Fitting a nanobody to a helical patch of a UPF0758 protein

This site asks a binder to satisfy two kinds of chemistry at once. Its helices display aromatic and aliphatic side chains, which favor burial, right beside lysines, arginine and glutamates, which need water or a polar partner. The target is a UPF0758 domain-containing protein from an unclassified Planctomycetota bacterium. All structures and binding outcomes here are computed, and none has been measured.

Target sequence: MKKDYKHPGGKLRRLGPSCCTDKELLAIIINSGTKNLTAEQIAEKLLDKFGMVYNFAGKMLKELMEVEGIGAVKATQIAAIFELTKRIIRHIESQ

Starting nanobody: DVQLVESGGGLVQPGGSLRLSCAASESRFLRYIIAWYRQGPGEQRELVAVIARGDRTNYADSVKGRFTISRDNAKNMVYLLMSNLRPEDTAVYYCNRFFYDPWGQGTQVTVSS

Backbone model:
């Protein structure tokens, strides 16, 4: 019996988040593709436009939505994660 | 509130060097993750270099080996030493806390041949 292709969500659950690439983590966060693009393809377009994930910090929702496949919901999810990351960094700085 | 003020920009020839300065308004600056960013004409603002607690540093691939970020804790200063400058390094350079939204005016660096 052949096993189904493993998706980034499955990889994370089996091997842990540290084994995932930035693209795979982004694909998990945005959760779904569109009619024409998979979540991984959309994640790749994000990385192509903005480069490394740390360049996403401070991007406006409008800028994120310029990427094909990123609508208001996906842009909101991305912005929320980077805001949480900022709060963690600020907490660490206050220690 | 910490205020960070950039200075030291200017016009320089290709291959030249320039040191940018970032002055902090308070001594707790030592705990902050401080970064230099740049924004070229018509380009997205990009991270150039980061200095974290314990003086751990990280650099964008485009500047590795040419730029050095450092910190003088006694003076509440962060520096960016830029060597072997190229026309593509032309940008407004900003010093800020990592992931901090308010931005200063920056300091212009122009590398012209």
């Amino acid at each position: 019996m052949k096993k189904d292709y493993k998706h980034p969500g499955g990889k994370l659950r089996r091997l842990g988040p540290s084994c995932c690439t930035d693209k795979e983590l982004l694909a998990i966060i945005i959760n779904s593709g569109t009619k024409n693009l998979t979540a991984e393809q959309i994640a790749e377009k994000l990385l192509d436009k903005f480069g490394m994930v740390y360049n996403f910090a401070g991007k406006m929702l409008k800028e994120l939505m310029e990427v094909e496949g990123i609508g208001a919901v996906k842009a909101t999810q991305i912005a929320a994660i980077f805001e949480l990351t900022k709060r963690i960094i600020r907490h660490i700085e206050s220690q | 509130d910490v205020q960070l003020v950039e200075s030291g920009g200017g016009l320089v020839q290709p291959g030249g060097s320039l040191r940018l300065s970032c002055a902090a308004s308070e001594s707790r600056f030592l705990r902050y993750i401080i970064a230099w960013y740049r924004q070229g004409p018509g380009e997205q603002r990009e991270l150039v270099a980061v200095i974290a607690r314990g003086d751990r540093t990280n650099y964008a691939d485009s500047v590795k080996g040419r730029f050095t970020i450092s910190r003088d804790n006694a003076k509440n200063m962060v520096y960016l030493l830029m060597s072997n400058l190229r026309p593509e390094d032309t940008a407004v350079y900003y010093c800020n806390r990592f992931f901090y939204d308010p931005w200063g005016q920056g300091t212009q660096v122009t590398v012209s041949s």

Residues are numbered sequentially along each chain, not by an antibody scheme. Each round changes the parent sequence, meaning the best design so far.

If you tried R31D and R97Q in the binder, what would you anticipate? A predicted decline in binding. In the parent, Arg31 in CDR1 hydrogen bonds to the backbone of the target's Gln95, and Arg97 in CDR3 forms a salt bridge with the target's Glu93. Neither replacement can supply that positive charge, and the variant has no reliable pose.

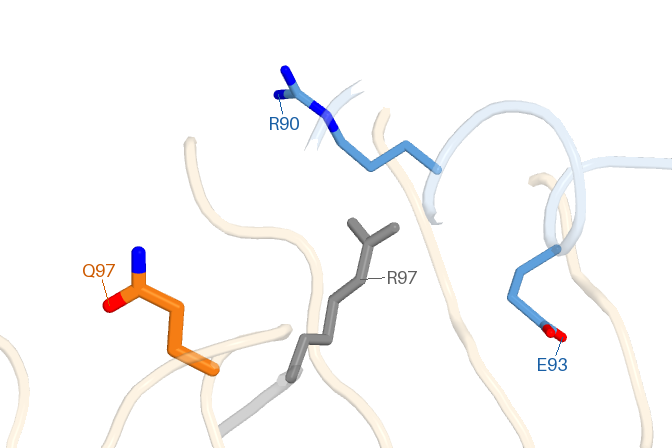
R97Q beside the target's Arg90 and Glu93, with the old side chain gray, the new one orange and target residues blue. These views use one predicted model apiece and draw its polar contacts as dashes; some don't hold up in repeat predictions, and the text doesn't count them.

True or false: R97W alone strengthens binding. False; predicted binding gets weaker, and the placement becomes uncertain. The binder's Arg97 lies against the target's Arg90 despite their like charges. Tryptophan would remove that repulsion, but also the bridge to Glu93, which seems to matter more.

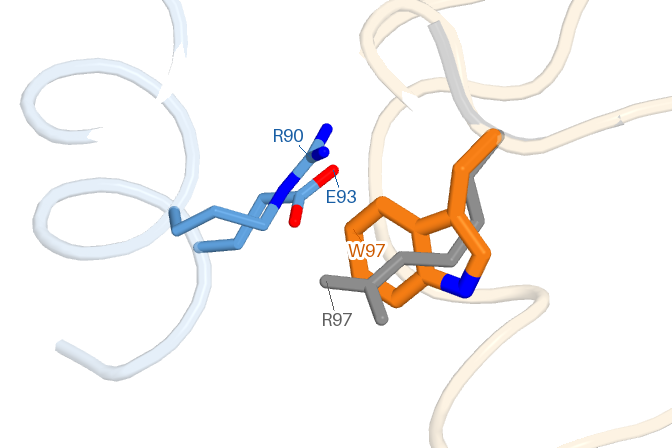
R97W laid onto the parent's pose, with target Arg90 and Glu93.

How would R31E and Y32F change engagement with the target? They weaken it in the model, leaving no dependable pose. The binder's Tyr32 rests on the target's Glu93. Removing its hydroxyl or placing an acid next door could each be unfavorable, and this pair cannot tell us which.

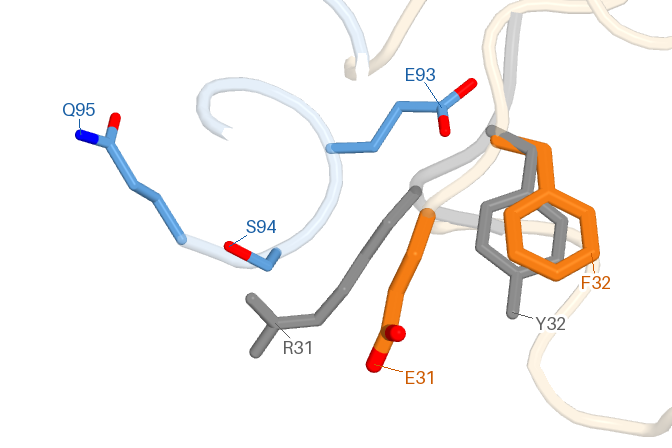
R31E and Y32F near target Glu93, Ser94 and Gln95.

What would you expect from Y32W with I33H? Predicted binding declines. These CDR1 neighbors both meet the target's Glu93, Ile33 through a backbone hydrogen bond. A bigger ring and a more polar side chain might disturb that fit, though the modelled complex is too uncertain to show how.

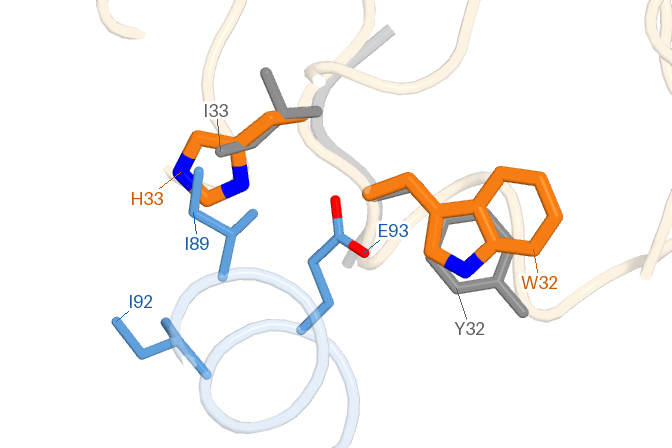
Y32W and I33H near target Ile89, Ile92 and Glu93.

True or false: I33G with F99N improves binding. False; it is computed to weaken, with no convincing pose. Phe99 in CDR3 nestles among the target's Ala57, Phe82, Thr85, Lys86 and Ile89. Small, polar asparagine is probably a poor filler there, while glycine may loosen CDR1.

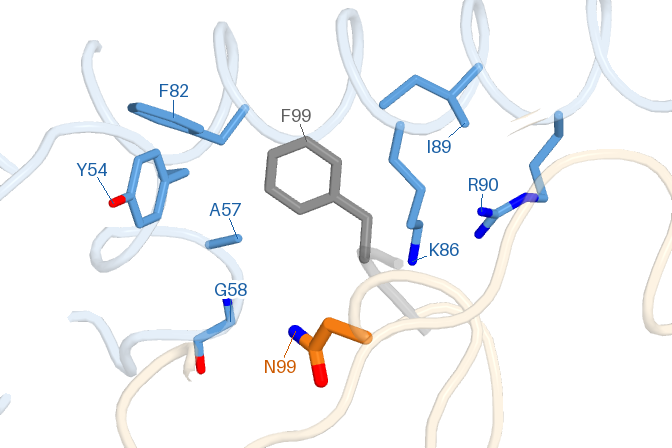
F99N laid onto the parent's pose, with target residues including Ala57, Phe82, Lys86 and Ile89.

How would I33W and R53F affect engagement? The prediction is weaker engagement and an unresolved placement. Arg53 in CDR2 hydrogen bonds to the target's Gln95 backbone, which a phenyl ring cannot do. Tryptophan may also be too bulky at binder position 33.

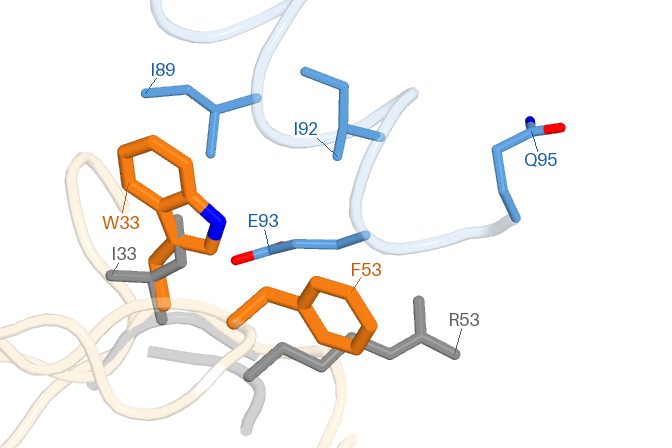
I33W and R53F near target Ile89, Ile92, Glu93 and Gln95.

Suppose you tried R97P and F98L: what follows? A decline in modelled binding, without a trustworthy pose. Proline gives up the salt bridge and constrains the CDR3 backbone. Leucine shrinks a side chain that lies against the target's Tyr54 and Ile89. Either could contribute.

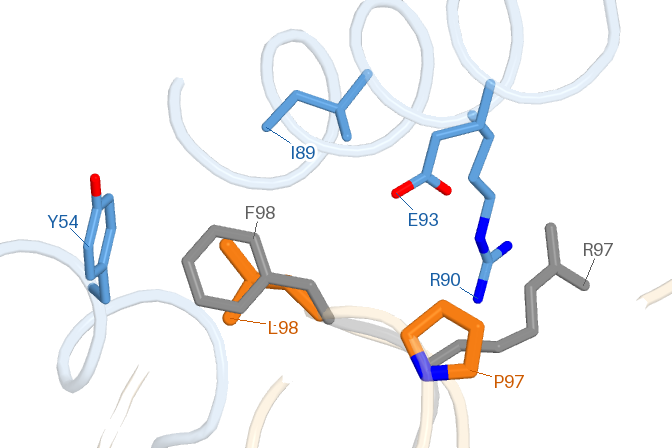
R97P and F98L with target Tyr54, Ile89, Arg90 and Glu93.

True or false: R31K with R97S tightens binding. False; predicted binding is weaker and the nanobody finds no clear position. Lysine preserves the charge at binder position 31, but serine is neutral and too short to copy Arg97's reach toward the target's Glu93.

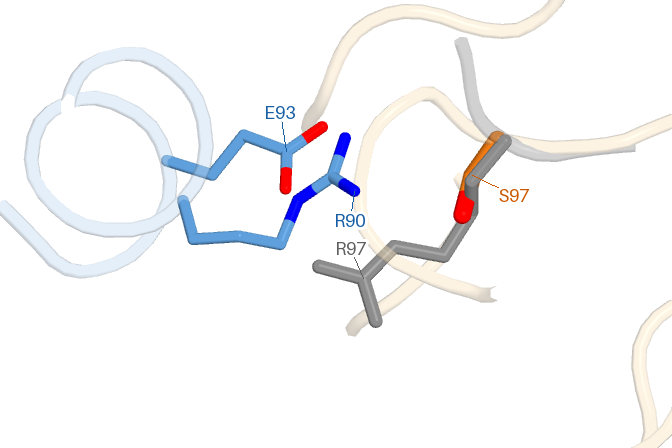
R97S laid onto the parent's pose, with target Arg90 and Glu93.

How would R31K with R97K alter engagement? It weakens in the prediction, again without a credible pose. Both charges survive, so charge alone appears insufficient. Arginine's broad, multiply hydrogen-bonding tip may matter at one or both positions.

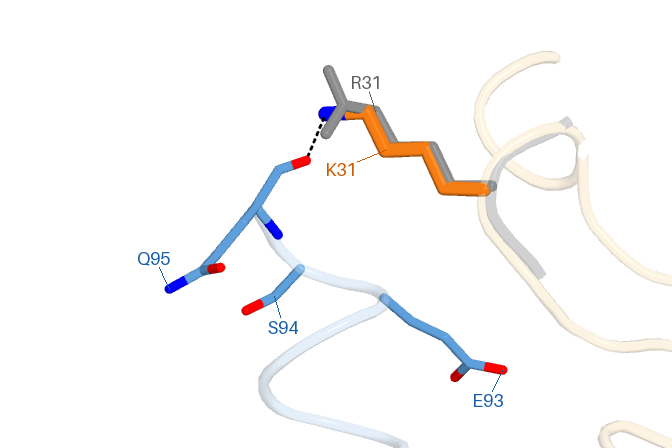
R31K near target Glu93, Ser94 and Gln95.

What would you anticipate from F98L and Y100W? Essentially no change in predicted binding, so the parent stays. Leu98 keeps the backbone hydrogen bond to the target's Arg90 but loses the packing against Tyr54 and Ile89. In CDR3, Trp100 leans on Arg90, which tyrosine only grazes, while the framework's Gln44 loses a hydrogen bond to the target's Lys59. Gains and losses may cancel.

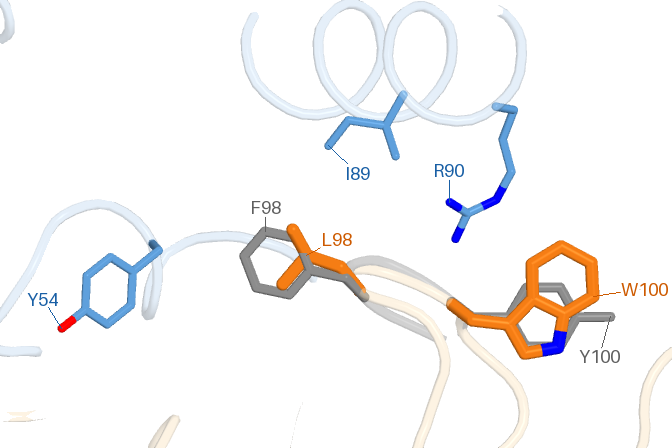
F98L and Y100W with target Tyr54, Ile89 and Arg90.

True or false: A52F with F98L strengthens binding. True, predicted binding improves, and both changes enter the parent sequence. Phe52 in CDR2 just brushes the target's Tyr54, where alanine makes no steady contact. Leu98 holds on to Tyr54 and the Arg90 hydrogen bond but lets go of Ile89.

Elsewhere, the binder's Leu47 gains contact with the target's Met52 and its Arg53 bonds to the Ile92 backbone, while its Phe99 leaves Phe82. This suggests a small reseating of the nanobody, which cannot be credited to either change alone.

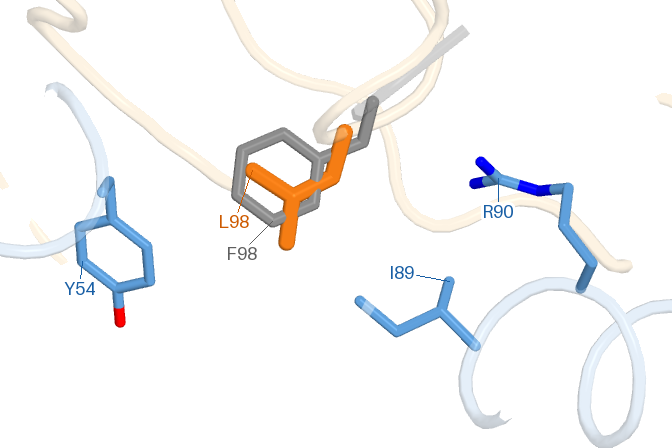
F98L with target Tyr54, Ile89 and Arg90.

How would F99H change engagement? It weakens it sharply in the model, and no reliable pose remains. The binder's Phe99 now sits against the target's Tyr54, Ala57, Thr85, Lys86 and Ile89. Histidine keeps a ring but adds polar nitrogens, so this spot probably wants hydrophobicity more than a ring shape.

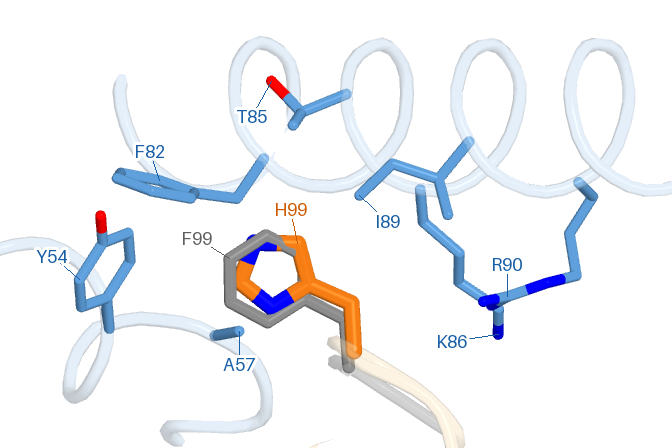
F99H among target Tyr54, Ala57, Phe82, Thr85, Lys86, Ile89 and Arg90.

If you tried R97F, what would happen? A large predicted decline, with the placement left in doubt. Phenylalanine could in principle stack on the target's Arg90, but it cannot pair with Glu93. As with tryptophan, relieving the like-charge contact apparently does not repay the lost bridge.

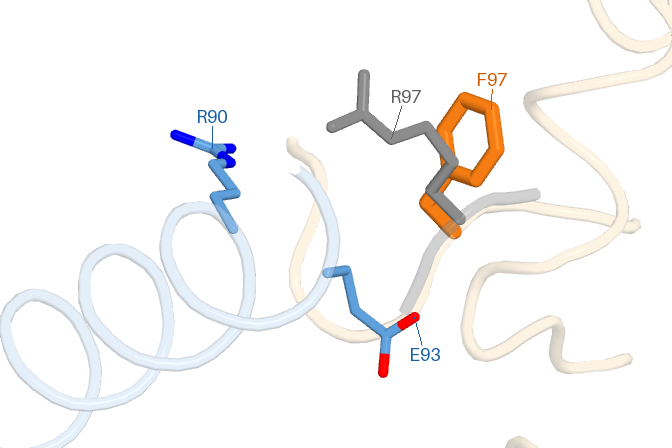
R97F beside target Arg90 and Glu93.

True or false: N58D strengthens binding. True, computed binding improves, and Asp58 joins the parent sequence. Asparagine at this CDR2 position already hydrogen bonds to the target's Tyr54. Aspartate keeps that bond and also packs against the residue, plausibly because a carboxylate is a stronger acceptor for the tyrosine hydroxyl.

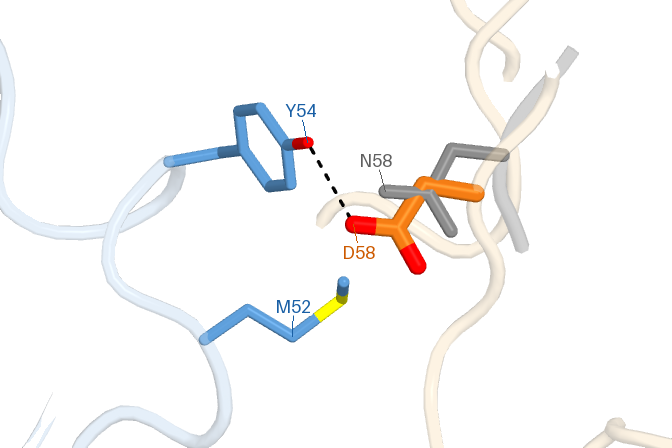
N58D with target Met52 and Tyr54.

How would R31Y and L98A affect engagement? Predicted engagement falls steeply, and the pose becomes unreliable. The binder's Arg31 rests against the target's Gln95, and its Leu98 against Tyr54. Alanine probably leaves a gap beside that tyrosine, but the loss of the arginine could also be responsible.

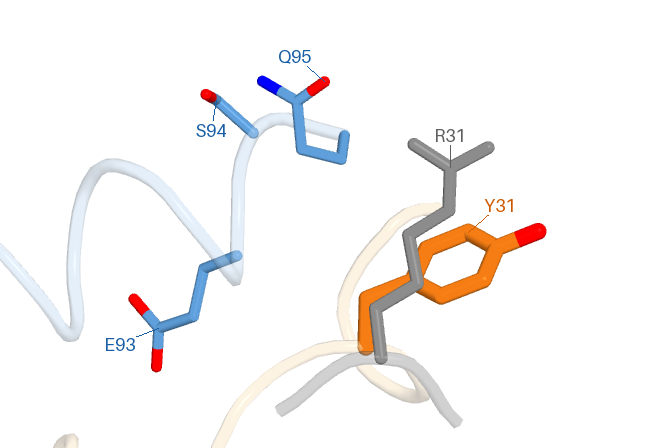
R31Y near target Glu93, Ser94 and Gln95.

What would you expect from L30S and I33F? An improvement in predicted binding, and both are carried forward. Phe33 retains the backbone hydrogen bond to the target's Glu93 and adds packing on Ile89. The binder's Arg53 also settles against the target's Ile92, though its Phe99 loses a backbone bond to Arg90. Position 30 in CDR1 has no steady target contact before or after, so Phe33 is the likelier contributor, but an indirect effect of serine remains possible.

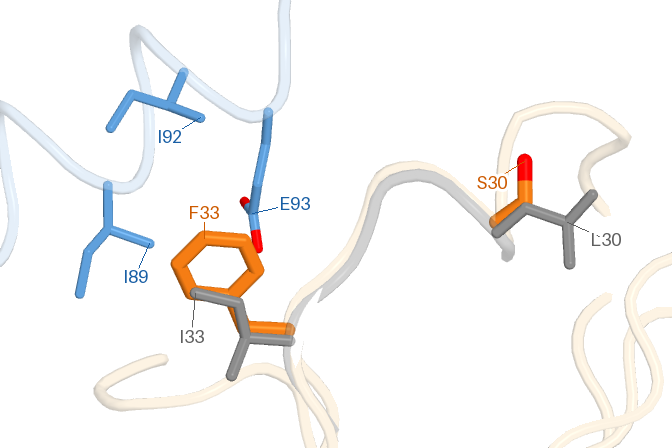
L30S and I33F with target Ile89, Ile92 and Glu93.

True or false: F99L strengthens binding. False; predicted binding is essentially unchanged, and the parent keeps Phe99. Leucine still touches the target's Tyr54, Ala57, Lys86 and Ile89, but not Phe82 or Thr85. It restores the backbone bond to Arg90, and the binder's Gln44 gains contact with the target's Phe50. A hydrophobic side chain seems sufficient here even without a ring.

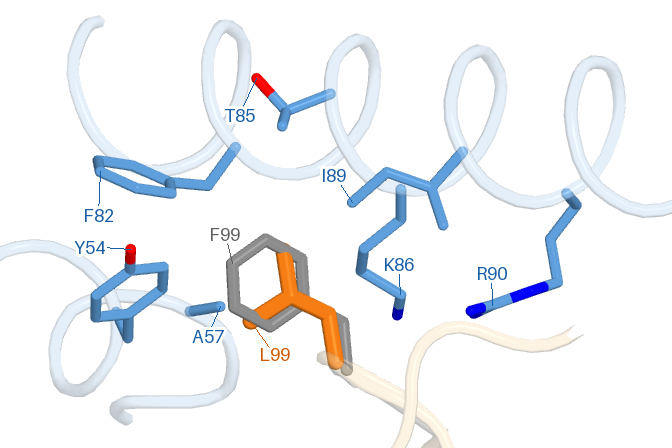
F99L among target Tyr54, Ala57, Phe82, Thr85, Lys86, Ile89 and Arg90.

The best design overall carries L30S, I33F, A52F, N58D and F98L. It is predicted to bind far better than the starting nanobody, with moderate confidence in the modelled interface.

Final sequence: DVQLVESGGGLVQPGGSLRLSCAASESRFSRYFIAWYRQGPGEQRELVAVIFRGDRTDYADSVKGRFTISRDNAKNMVYLLMSNLRPEDTAVYYCNRLFYDPWGQGTQVTVSS

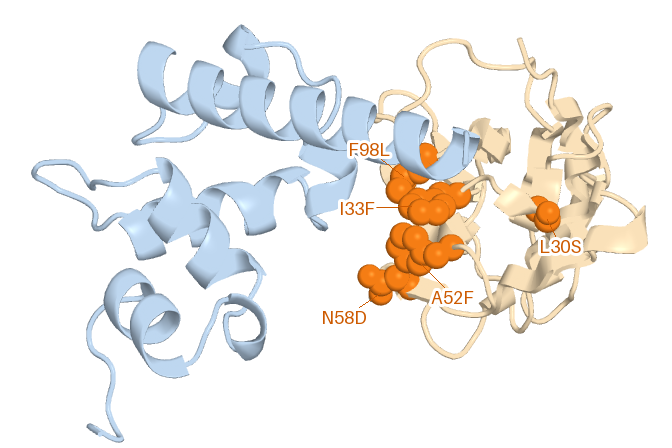
The whole final complex, with the target pale blue, the binder pale orange and side chains that differ from the start as orange spheres.

For this target, the predictions favor a hydrophobic center with well-placed polar partners. The target's Tyr54 is surrounded by the binder's Leu47, Val50, Phe52, Leu98 and Phe99, with Asp58 supplying a hydrogen bond. Binder position 99 suits phenylalanine or leucine, and phenylalanine at 33 adds cover for the target's Ile89. Arginine is favored at 97, where it pairs with the target's Glu93. Around the edge, the binder's Asp101 meets Lys86, Gln44 meets Lys59 and Glu63, and Arg53 meets Ile92, although none of these is tested alone.

The predictions argue most clearly against aromatic replacements for Arg97 and histidine at binder position 99. Replacing Arg31, shrinking 98 to alanine, or putting asparagine at 99 or glycine, histidine or tryptophan at 33 also looks unfavorable, but that evidence comes only from paired changes.